Side-chain recognition between a minibinder and a DUF3846 protein

The target is a DUF3846 domain-containing protein from Methylosinus, possibly a single domain of it.

Target sequence: MPSACLTLSGYLIDPAAATIRAVELDPTHFHRTLRRLIGCDDMERVHLDDAHVAYCDSRRTTEPVTGFWTFPARGSRPPIAGRAVIVGNNGASTPGLPLRIFAATITAYRPVIIPDALALARLAELHVTEQYGAFRRQVRIDGFQLEIERHRPLTIDDDGRKLDGPF

Starting binder sequence: SRKEEAIIEALMEFLKVFREEFPGFSNEQMIAIMVSIAYQVAKRMGLSKEEEDEVVAKLREKLRRYLKR

Backbone model:
């Protein structure tokens, strides 16, 4: 038999970057590959829906935990912190839906530090300043403020060979 | 110090907003996220490593009291 079943695909979510991309998973080094992609020592599987699970960091000792994400089919279950890899529901199969579907349905959240100059530029838009009434409850510290960015859809980073890094 | 007190007060205020937006997080998850933010804020404000650790230690104590087990 061909070894086609020895190469799997998964979808790697990086909520701190608000990105998702397809990744190859080597079945003979499956858990090592997942740990490297997620950046953790101990993984757990979490339920997403009837057809999908995600591997994620089971602990908070892998630094930093600067992002989290939600998936609608999980309902009121806690958001998932950190990077994760979506696979099929048996835990070792390719996801049953296209990457685009997950990019459109996952919401990433990250606490961010915004310099006051950039925050003021965002507030200077007339219509946006009324929409940014909620920003007035956000904390300001010595030239910057804290807020939670929400991102949906996630950016698909499926052509990483062309990307030069973070920008 | 003043910077340390300002950071802790600001982070406790941010936690109140955070809890309203994300009521599903466990106390442990909230503490881990807030500690991660505290290190970033402290570094951004120019605190030494010793000062960062002190801020985080004080923040953990306040978080435990506020979140109640």
């Amino acid at each position: 038999m061909p070894s086609a079943c020895l190469t799997l695909s998964g979808y790697l979510i990086d909520p701190a970057a608000a990105t998702i991309r397809a990744v190859e998973l080597d079945p003979t080094h499956f858990h090592r590959t997942l740990r490297r992609l997620i950046g953790c020592d101990d993984m757990e599987r979490v339920h997403l829906d009837d057809a999908h699970v995600a591997y994620c960091d089971s602990r908070r000792t892998t630094e930093p935990v600067t992002g989290f994400w939600t998936f609608p089919a999980r309902g009121s279950r806690p958001p998932i912190a950190g990077r994760a890899v979506i696979v099929g529901n048996n835990g070792a199969s390719t996801p049953g839906l296209p990457l685009r579907i997950f990019a459109a349905t996952i919401t990433a959240y990250r606490p961010v530090i915004i310099p006051d100059a950039l925050a003021l530029a965002r507030l200077a838009e007339l219509h946006v300043t009324e929409q940014y009434g909620a920003f007035r409850r956000q904390v300001r510290i010595d030239g910057f403020q804290l807020e939670i960015e929400r991102h949906r859809p996630l950016t698909i980073d499926d052509d990483g060979r062309k990307l030069d890094g973070p920008f | 110090s003043r910077k340390e007190e300002a950071i802790i007060e600001a982070l406790m205020e941010f936690l109140k907003v955070f809890r309203e937006e994300f009521p599903g997080f466990s106390n442990e998850q909230m503490i881990a996220i807030m500690v991660s933010i505290a290190y970033q804020v402290a570094k951004r404000m120019g605190l030494s490593k010793e000062e960062e650790d002190e801020v985080v230690a004080k923040l953990r104590e306040k978080l435990r009291r506020y979140l109640k087990r």

Every structure and outcome here is a computed prediction, and none is a laboratory measurement.

In the first trial, should the binder mutations Phe14→Leu, Glu21→Phe and Phe25→Trp be made, predicted recognition of the target deteriorates sharply. In the template (the best design so far), Phe14 of helix 1 lies against target Val139, Leu146, Glu147 and Ile148, Glu21 pairs with target Arg150, and the loop residue Phe25 meets target Phe68 and Pro79. The variant has no reliable placement, so the loss cannot be traced to one change.

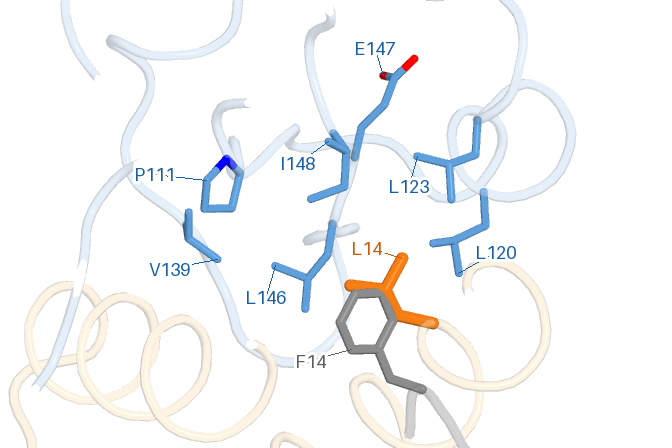
Phe14→Leu near target Val139, Leu146 and Ile148, with the old side chain gray, the new one orange and target residues blue. These views use one predicted model apiece and draw its polar contacts as dashes; the text follows the consensus of the predictions, so the two can differ.

Were the binder to take on Ala10→Ile, Gly24→Leu, Phe25→Tyr and Gln29→Val, the predicted result would be a large loss of binding. Ala10, in helix 1, rests on target Ile141, while Gly24 in the loop and Gln29 in helix 2 only graze target Pro78 and Pro79. The added bulk may be hard to accommodate, but no dependable complex emerges to show it.

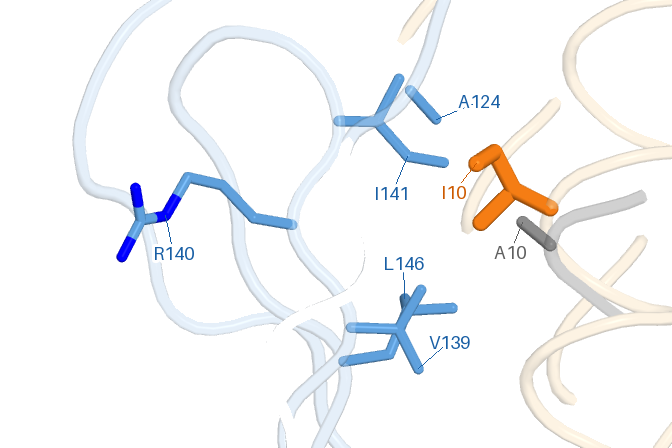
Ala10→Ile beside target Val139, Ile141 and Leu146.

The binder with Ala10→Leu and Phe25→Arg should bind far less avidly than the template. Leucine needs more room beside target Ile141, and arginine brings a charge to the nonpolar target pair Phe68 and Pro79. Either could be costly; the model again leaves the binder's position uncertain.

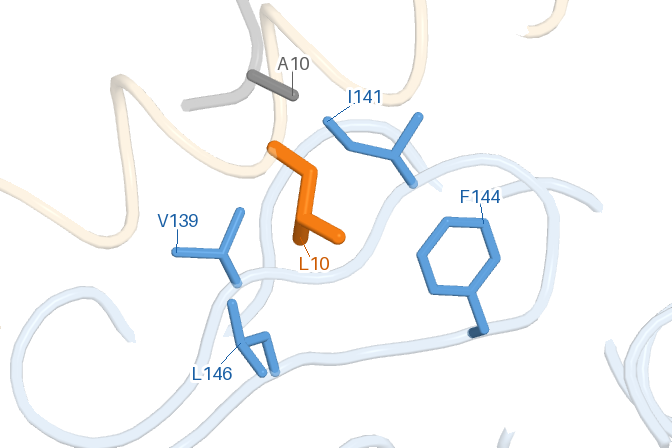
Ala10→Leu among target Val139, Ile141, Phe144 and Leu146.

With Ala10→Glu, Phe22→His and Arg44→Ser, the modelled hold on the target loosens greatly. The binder's loop residue Phe22 ordinarily meets target Phe68, Tyr109 and Ile148, and Arg44 of helix 2 lies along target Phe144. No credible arrangement is found, plausibly because these changes put polar groups where hydrocarbon surfaces meet.

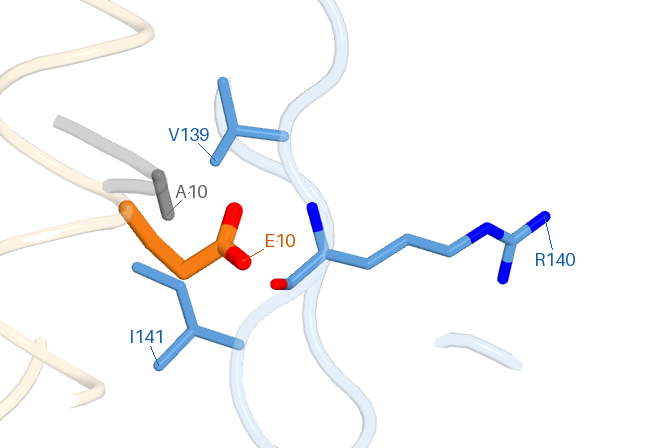
Ala10→Glu near target Val139, Arg140 and Ile141.

As a variant of the template, the design with Ile8→Val, Phe14→Tyr and Glu28→Lys is a weaker predicted binder. Tyr14 keeps target Val139, Leu146 and Ile148 but exchanges Glu147 for Arg137, and the salt bridge from binder Glu21 to target Arg150 disappears. Neither Val8 nor Lys28 makes steady contact, so suspicion falls on the tyrosine hydroxyl, which may suit this largely nonpolar site poorly.

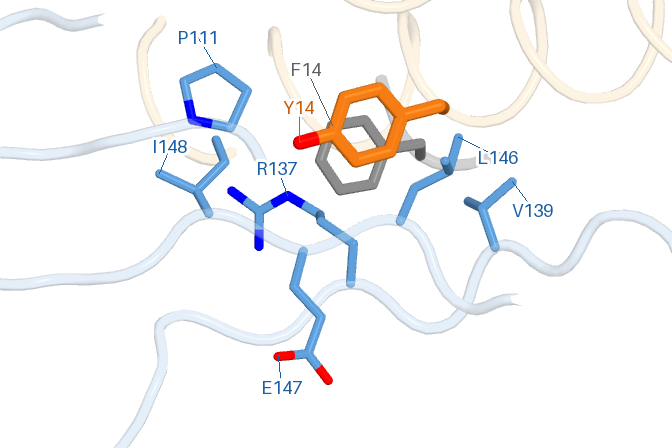
Phe14→Tyr with target Arg137, Val139, Leu146 and Ile148.

Should Glu28→Lys, Val35→Ala and Ser36→Thr be made in helix 2, predicted recognition improves. Lys28 now meets target Thr61, and Ala35 settles against target Glu63. Thr36 retains serine's contact with target Val65, adds Pro64, and hydrogen-bonds to the Val65 backbone; its pairing of a methyl with a hydroxyl seems well suited to this target loop. The Glu21 salt bridge is lost here too, so it appears dispensable. This design becomes the template.

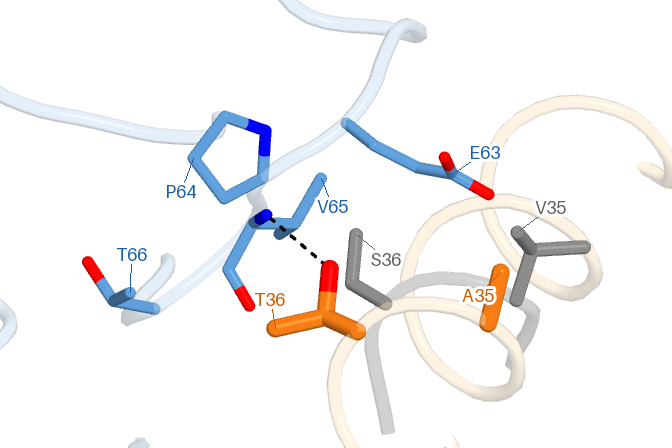
Ser36→Thr and Val35→Ala along target Glu63, Pro64, Val65 and Thr66.

Were the binder to take on Glu13→Asp and Phe25→Ile, a loss of binding would be expected. Asp13 in helix 1 touches target Val139 as glutamate does, but Ile25 keeps only target Pro79 and loses Phe68. The short, branched side chain probably lacks the reach to span both. Binder Glu21 regains target Arg150 without rescuing the design.

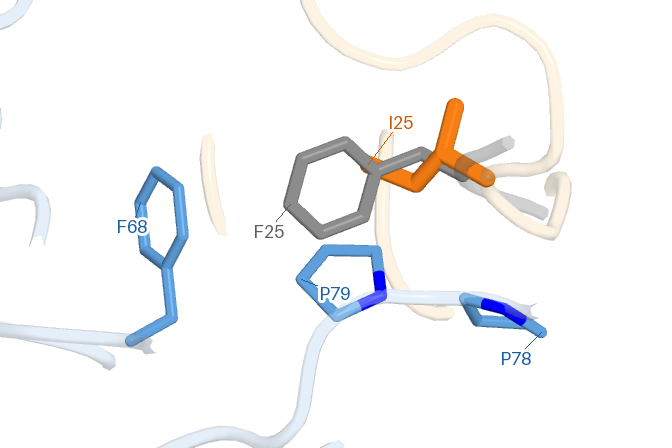
Phe25→Ile beside target Phe68, Pro78 and Pro79.

The binder with Gly24→Asn, Gln29→Met and Ile33→Leu should bind more avidly than the template. Asn24 supplies a hydrogen bond to the backbone of target Ser76. In helix 2, Met29 moves from target Thr61 to the nonpolar Ala81, while Leu33 keeps target Val65 and trades Phe68 for Pro111. A new polar anchor and better nonpolar fit may both contribute. All three mutations are carried forward.

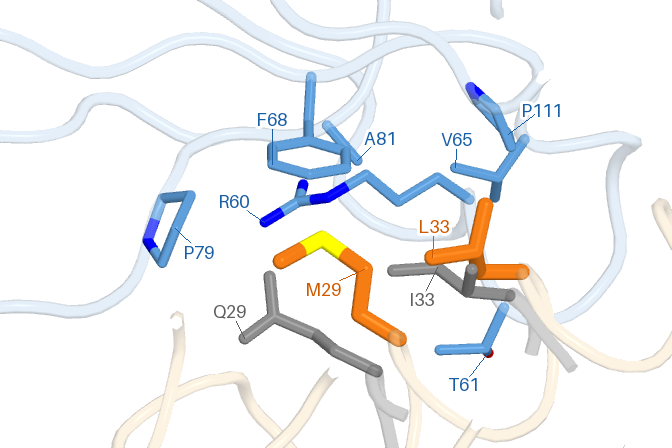
Gln29→Met and Ile33→Leu among target Thr61, Val65, Phe68, Ala81 and Pro111.

With Gln40→Glu and Arg44→Lys in helix 2, the predicted hold tightens. Position 40 only brushes the target before and after. Lys44 lies on target Ile113 and Phe144, as arginine does, but gives up a hydrogen bond to the Ile113 backbone. Binder Asn24 draws closer to target Ser76, yet the contacts do not clearly explain the gain. Both mutations join the template.

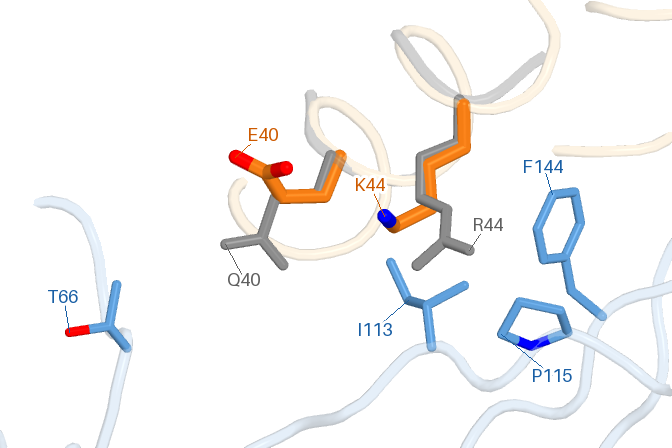
Arg44→Lys and Gln40→Glu near target Thr66, Ile113 and Phe144.

As a variant of the template, the design with Glu13→Leu, Glu21→Val, Met29→Leu and Leu33→Phe is a much weaker predicted binder. Leu13 reaches target Ala124 and Val139, Val21 shifts from target Phe135 to Arg137, and Leu29 exchanges target Thr61 for Val65. Phe33 adds target Phe68 and Ile148. The contacts leave the loss unexplained, but more nonpolar contact evidently need not mean a better fit.

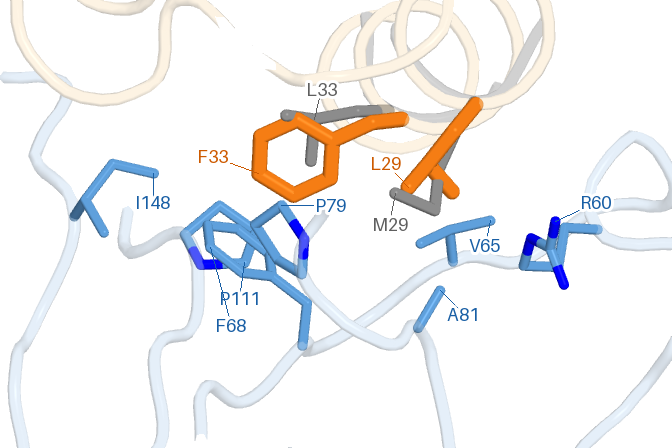
Met29→Leu and Leu33→Phe among target Val65, Phe68, Ala81, Pro111 and Ile148.

Should Val17→Ile and Ser26→Glu be made, predicted recognition improves. In helix 1, Ile17 keeps target Arg137 and extends to Phe135, a plausible benefit of its extra carbon. Glu26, in the loop, has no steady partner in this model, while binder Leu33 picks up target Phe68. The pair enters the template.

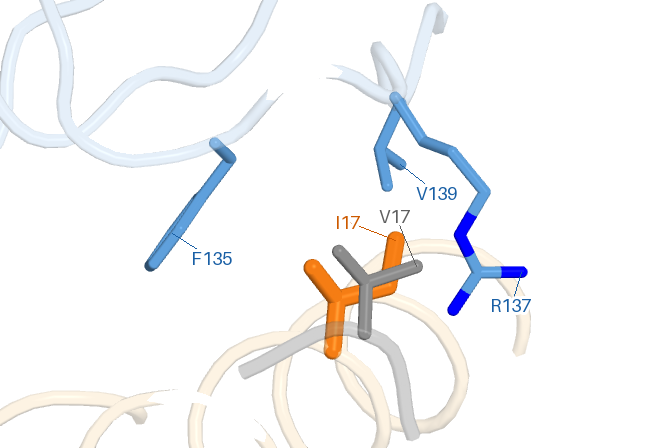
Val17→Ile beside target Phe135, Arg137 and Val139.

Were the binder to take on Met29→Ala, Leu33→Ile and Glu40→Arg, the computed result would be a loss of binding. Ala29 scarcely reaches target Ala81, Ile33 loses target Pro111, and Arg40 stays at the margin of the interface. The likely cost is thinner packing along helix 2, where methionine offers length and leucine branches farther from the backbone than isoleucine.

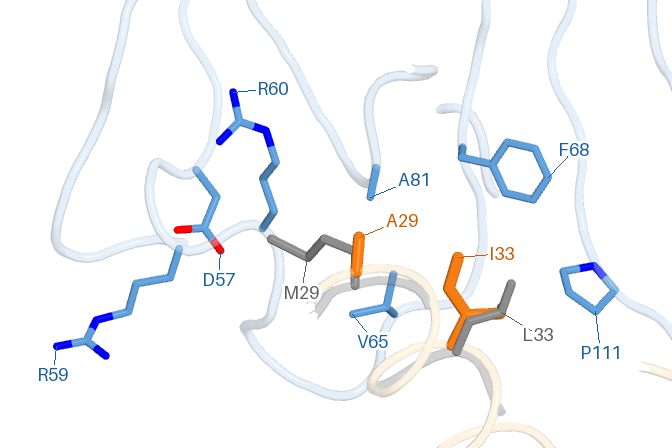
Leu33→Ile and Met29→Ala near target Val65, Phe68, Ala81 and Pro111.

The binder with Phe22→Tyr, Met29→Glu and Lys44→Glu should bind far less avidly than the template. Tyr22 keeps target Tyr109 but loses Phe68, Glu44 loses target Phe144, and the binder shifts on the target. Glu29 leaves target Ala81 for Thr61 and a salt bridge with target Arg60. That ion pair apparently cannot repay the lost nonpolar packing.

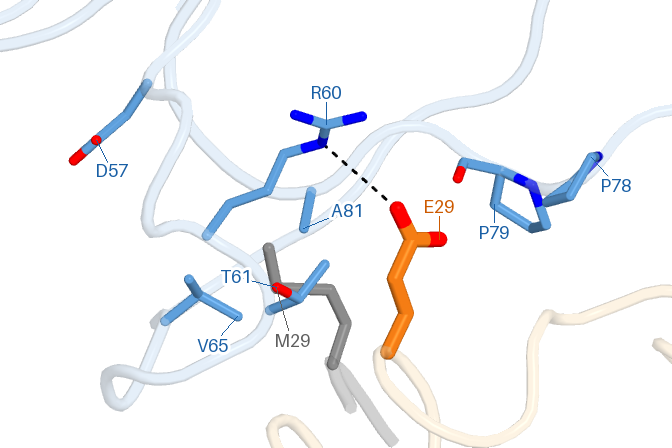
Met29→Glu with target Arg60, Thr61 and Ala81.

With Leu33→Phe and Lys44→Arg, the modelled hold loosens. Phe33 adds target Ile148 to leucine's partners, Arg44 recovers its hydrogen bond to the backbone of target Ile113, and binder Glu26 pairs with target Arg60. These gains do not account for the outcome. The ring may crowd a space that leucine already fills, although arginine could share the blame.

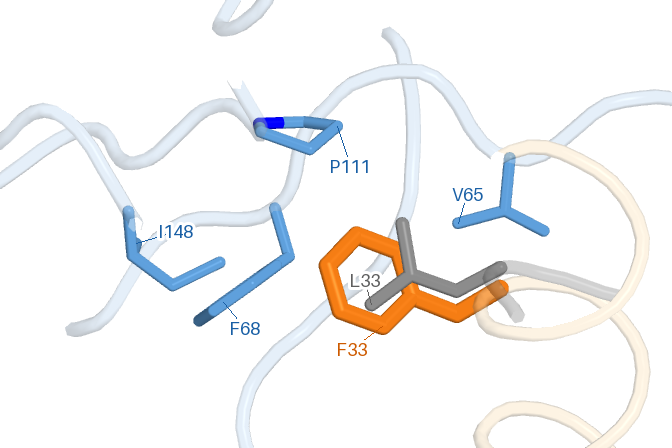
Leu33→Phe amid target Val65, Phe68, Pro111 and Ile148.

As a variant of the template, the design with Ala10→Met, Phe18→Ile and Met45→Asn is a weaker predicted binder. Met10 lies on target Leu146 instead of Ile141. Ile18, in helix 1, keeps target Ile148 but loses Phe68, and Asn45, in helix 2, lets go of target Ile141, as does binder Val41. Eroded packing around target Ile141 and Phe68 is a likely cause.

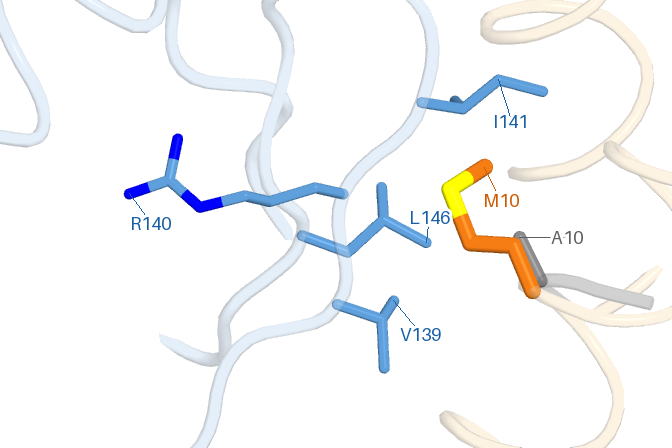
Ala10→Met near target Val139, Ile141 and Leu146.

Should Phe22→Lys, Leu33→Phe and Lys44→Arg be made, predicted recognition deteriorates sharply. The latter two together have already given a smaller loss on this template, so the further decline points to Lys22. It hydrogen-bonds to target Tyr109 but abandons target Phe68, suggesting that a flexible, charged chain cannot replace the ring between these aromatic residues.

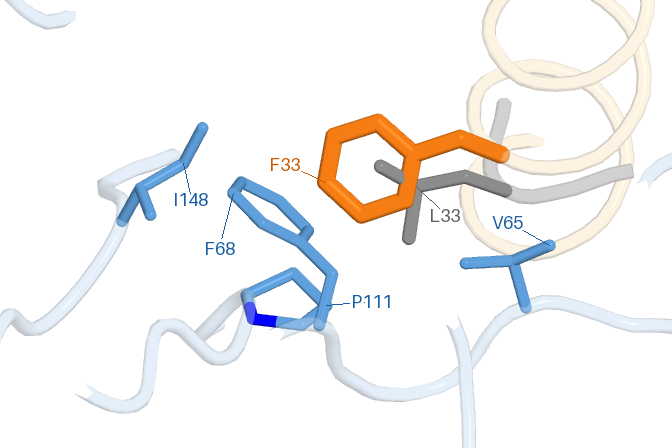
Leu33→Phe with target Val65, Phe68, Pro111 and Ile148.

Were the binder to take on Glu20→Asp, Phe25→Met, Ile37→Val and Tyr39→Arg, the predicted result would be an improvement in binding. In helix 2, Arg39 forms a salt bridge with target Glu63 where tyrosine has no steady partner, and Val37 adds target Ile113 to Pro111 and Leu146. Met25, long and pliable, preserves the contacts with target Phe68 and Pro79, while Asp20 only skims target Arg137. The gain may come from adding a charge pair with the packing intact. All four mutations pass into the template.

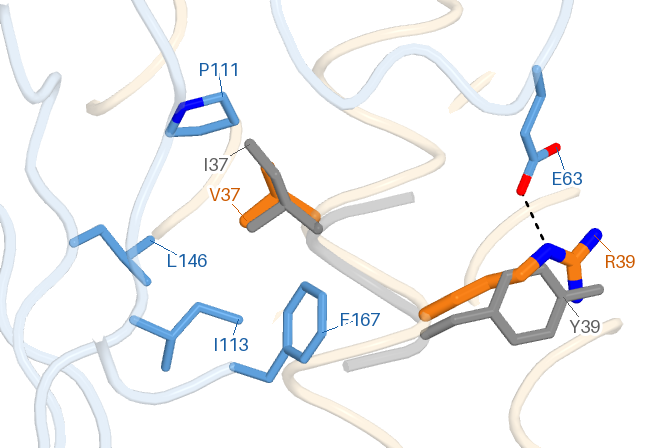
Ile37→Val and Tyr39→Arg near target Glu63, Pro111, Ile113 and Leu146.

The binder with Glu21→Tyr and Lys44→Val should bind about as avidly as the template. Tyr21 spreads over target Phe135, Arg137 and Ile148, where glutamate makes little contact. The shorter Val44 keeps target Phe144 but loses Ile113, and packing recedes at binder Phe22, Val37 and Val41. Gains and losses may cancel, and the template stays.

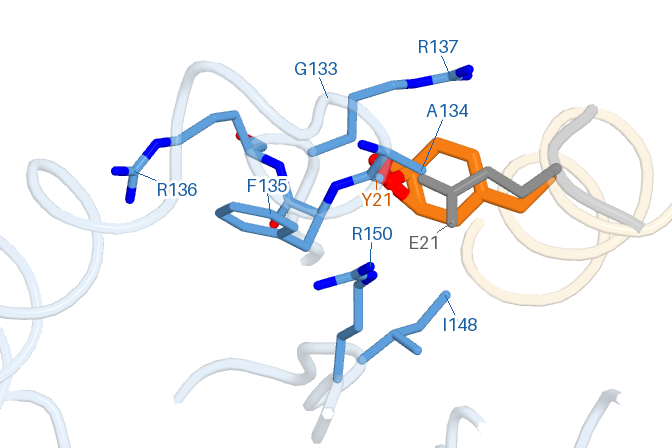
Glu21→Tyr beside target Phe135, Arg137 and Ile148.

The best design overall is the one completed by Glu20→Asp, Phe25→Met, Ile37→Val and Tyr39→Arg, and it is predicted to bind far better than the starting binder.

Final binder sequence: SRKEEAIIEALMEFLKIFRDEFPNMENKMMIALMATVAREVAKKMGLSKEEEDEVVAKLREKLRRYLKR

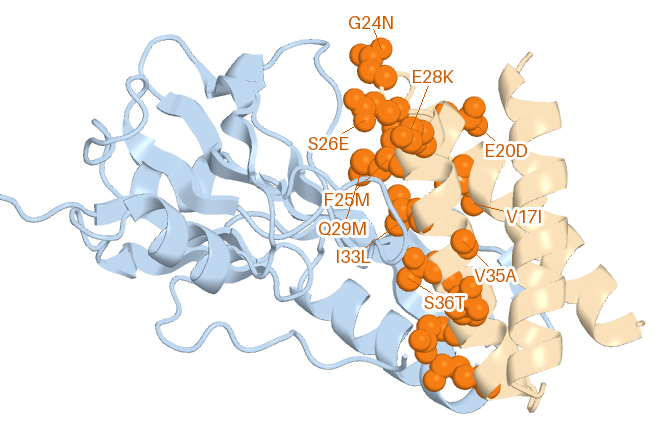
The final complex, with the target pale blue, the binder pale orange and side chains that differ from the start as orange spheres.

The predictions favor a closely fitted nonpolar face, though most mutations come in groups and their separate effects remain inferences. Binder Phe14, Phe18 and Phe22 cover target Leu146, Ile148, Phe68 and Tyr109. Binder Met25 and Met29 provide flexible reach to target Phe68, Pro79 and Ala81, while the medium-sized Ile17, Leu33 and Val37 suit target Arg137, Val65 and Pro111. A small Ala10, with Ile7, Val41 and Met45, surrounds target Ile141, and binder Lys44 lays its long chain on target Ile113 and Phe144. The favored polar groups face target loops: binder Asn24 and Thr36 bond to the backbone of target Ser76 and Val65, and binder Arg39 pairs with target Glu63.

The same predictions discourage anything larger than alanine at binder position 10, replacement of the phenylalanines at 14, 18 and 22, an aromatic ring at 33, and acidic residues at 29 and 44. At position 25, only phenylalanine and methionine appear in favored designs. Added salt bridges and hydrogen bonds seem most useful when they leave the nonpolar packing in place.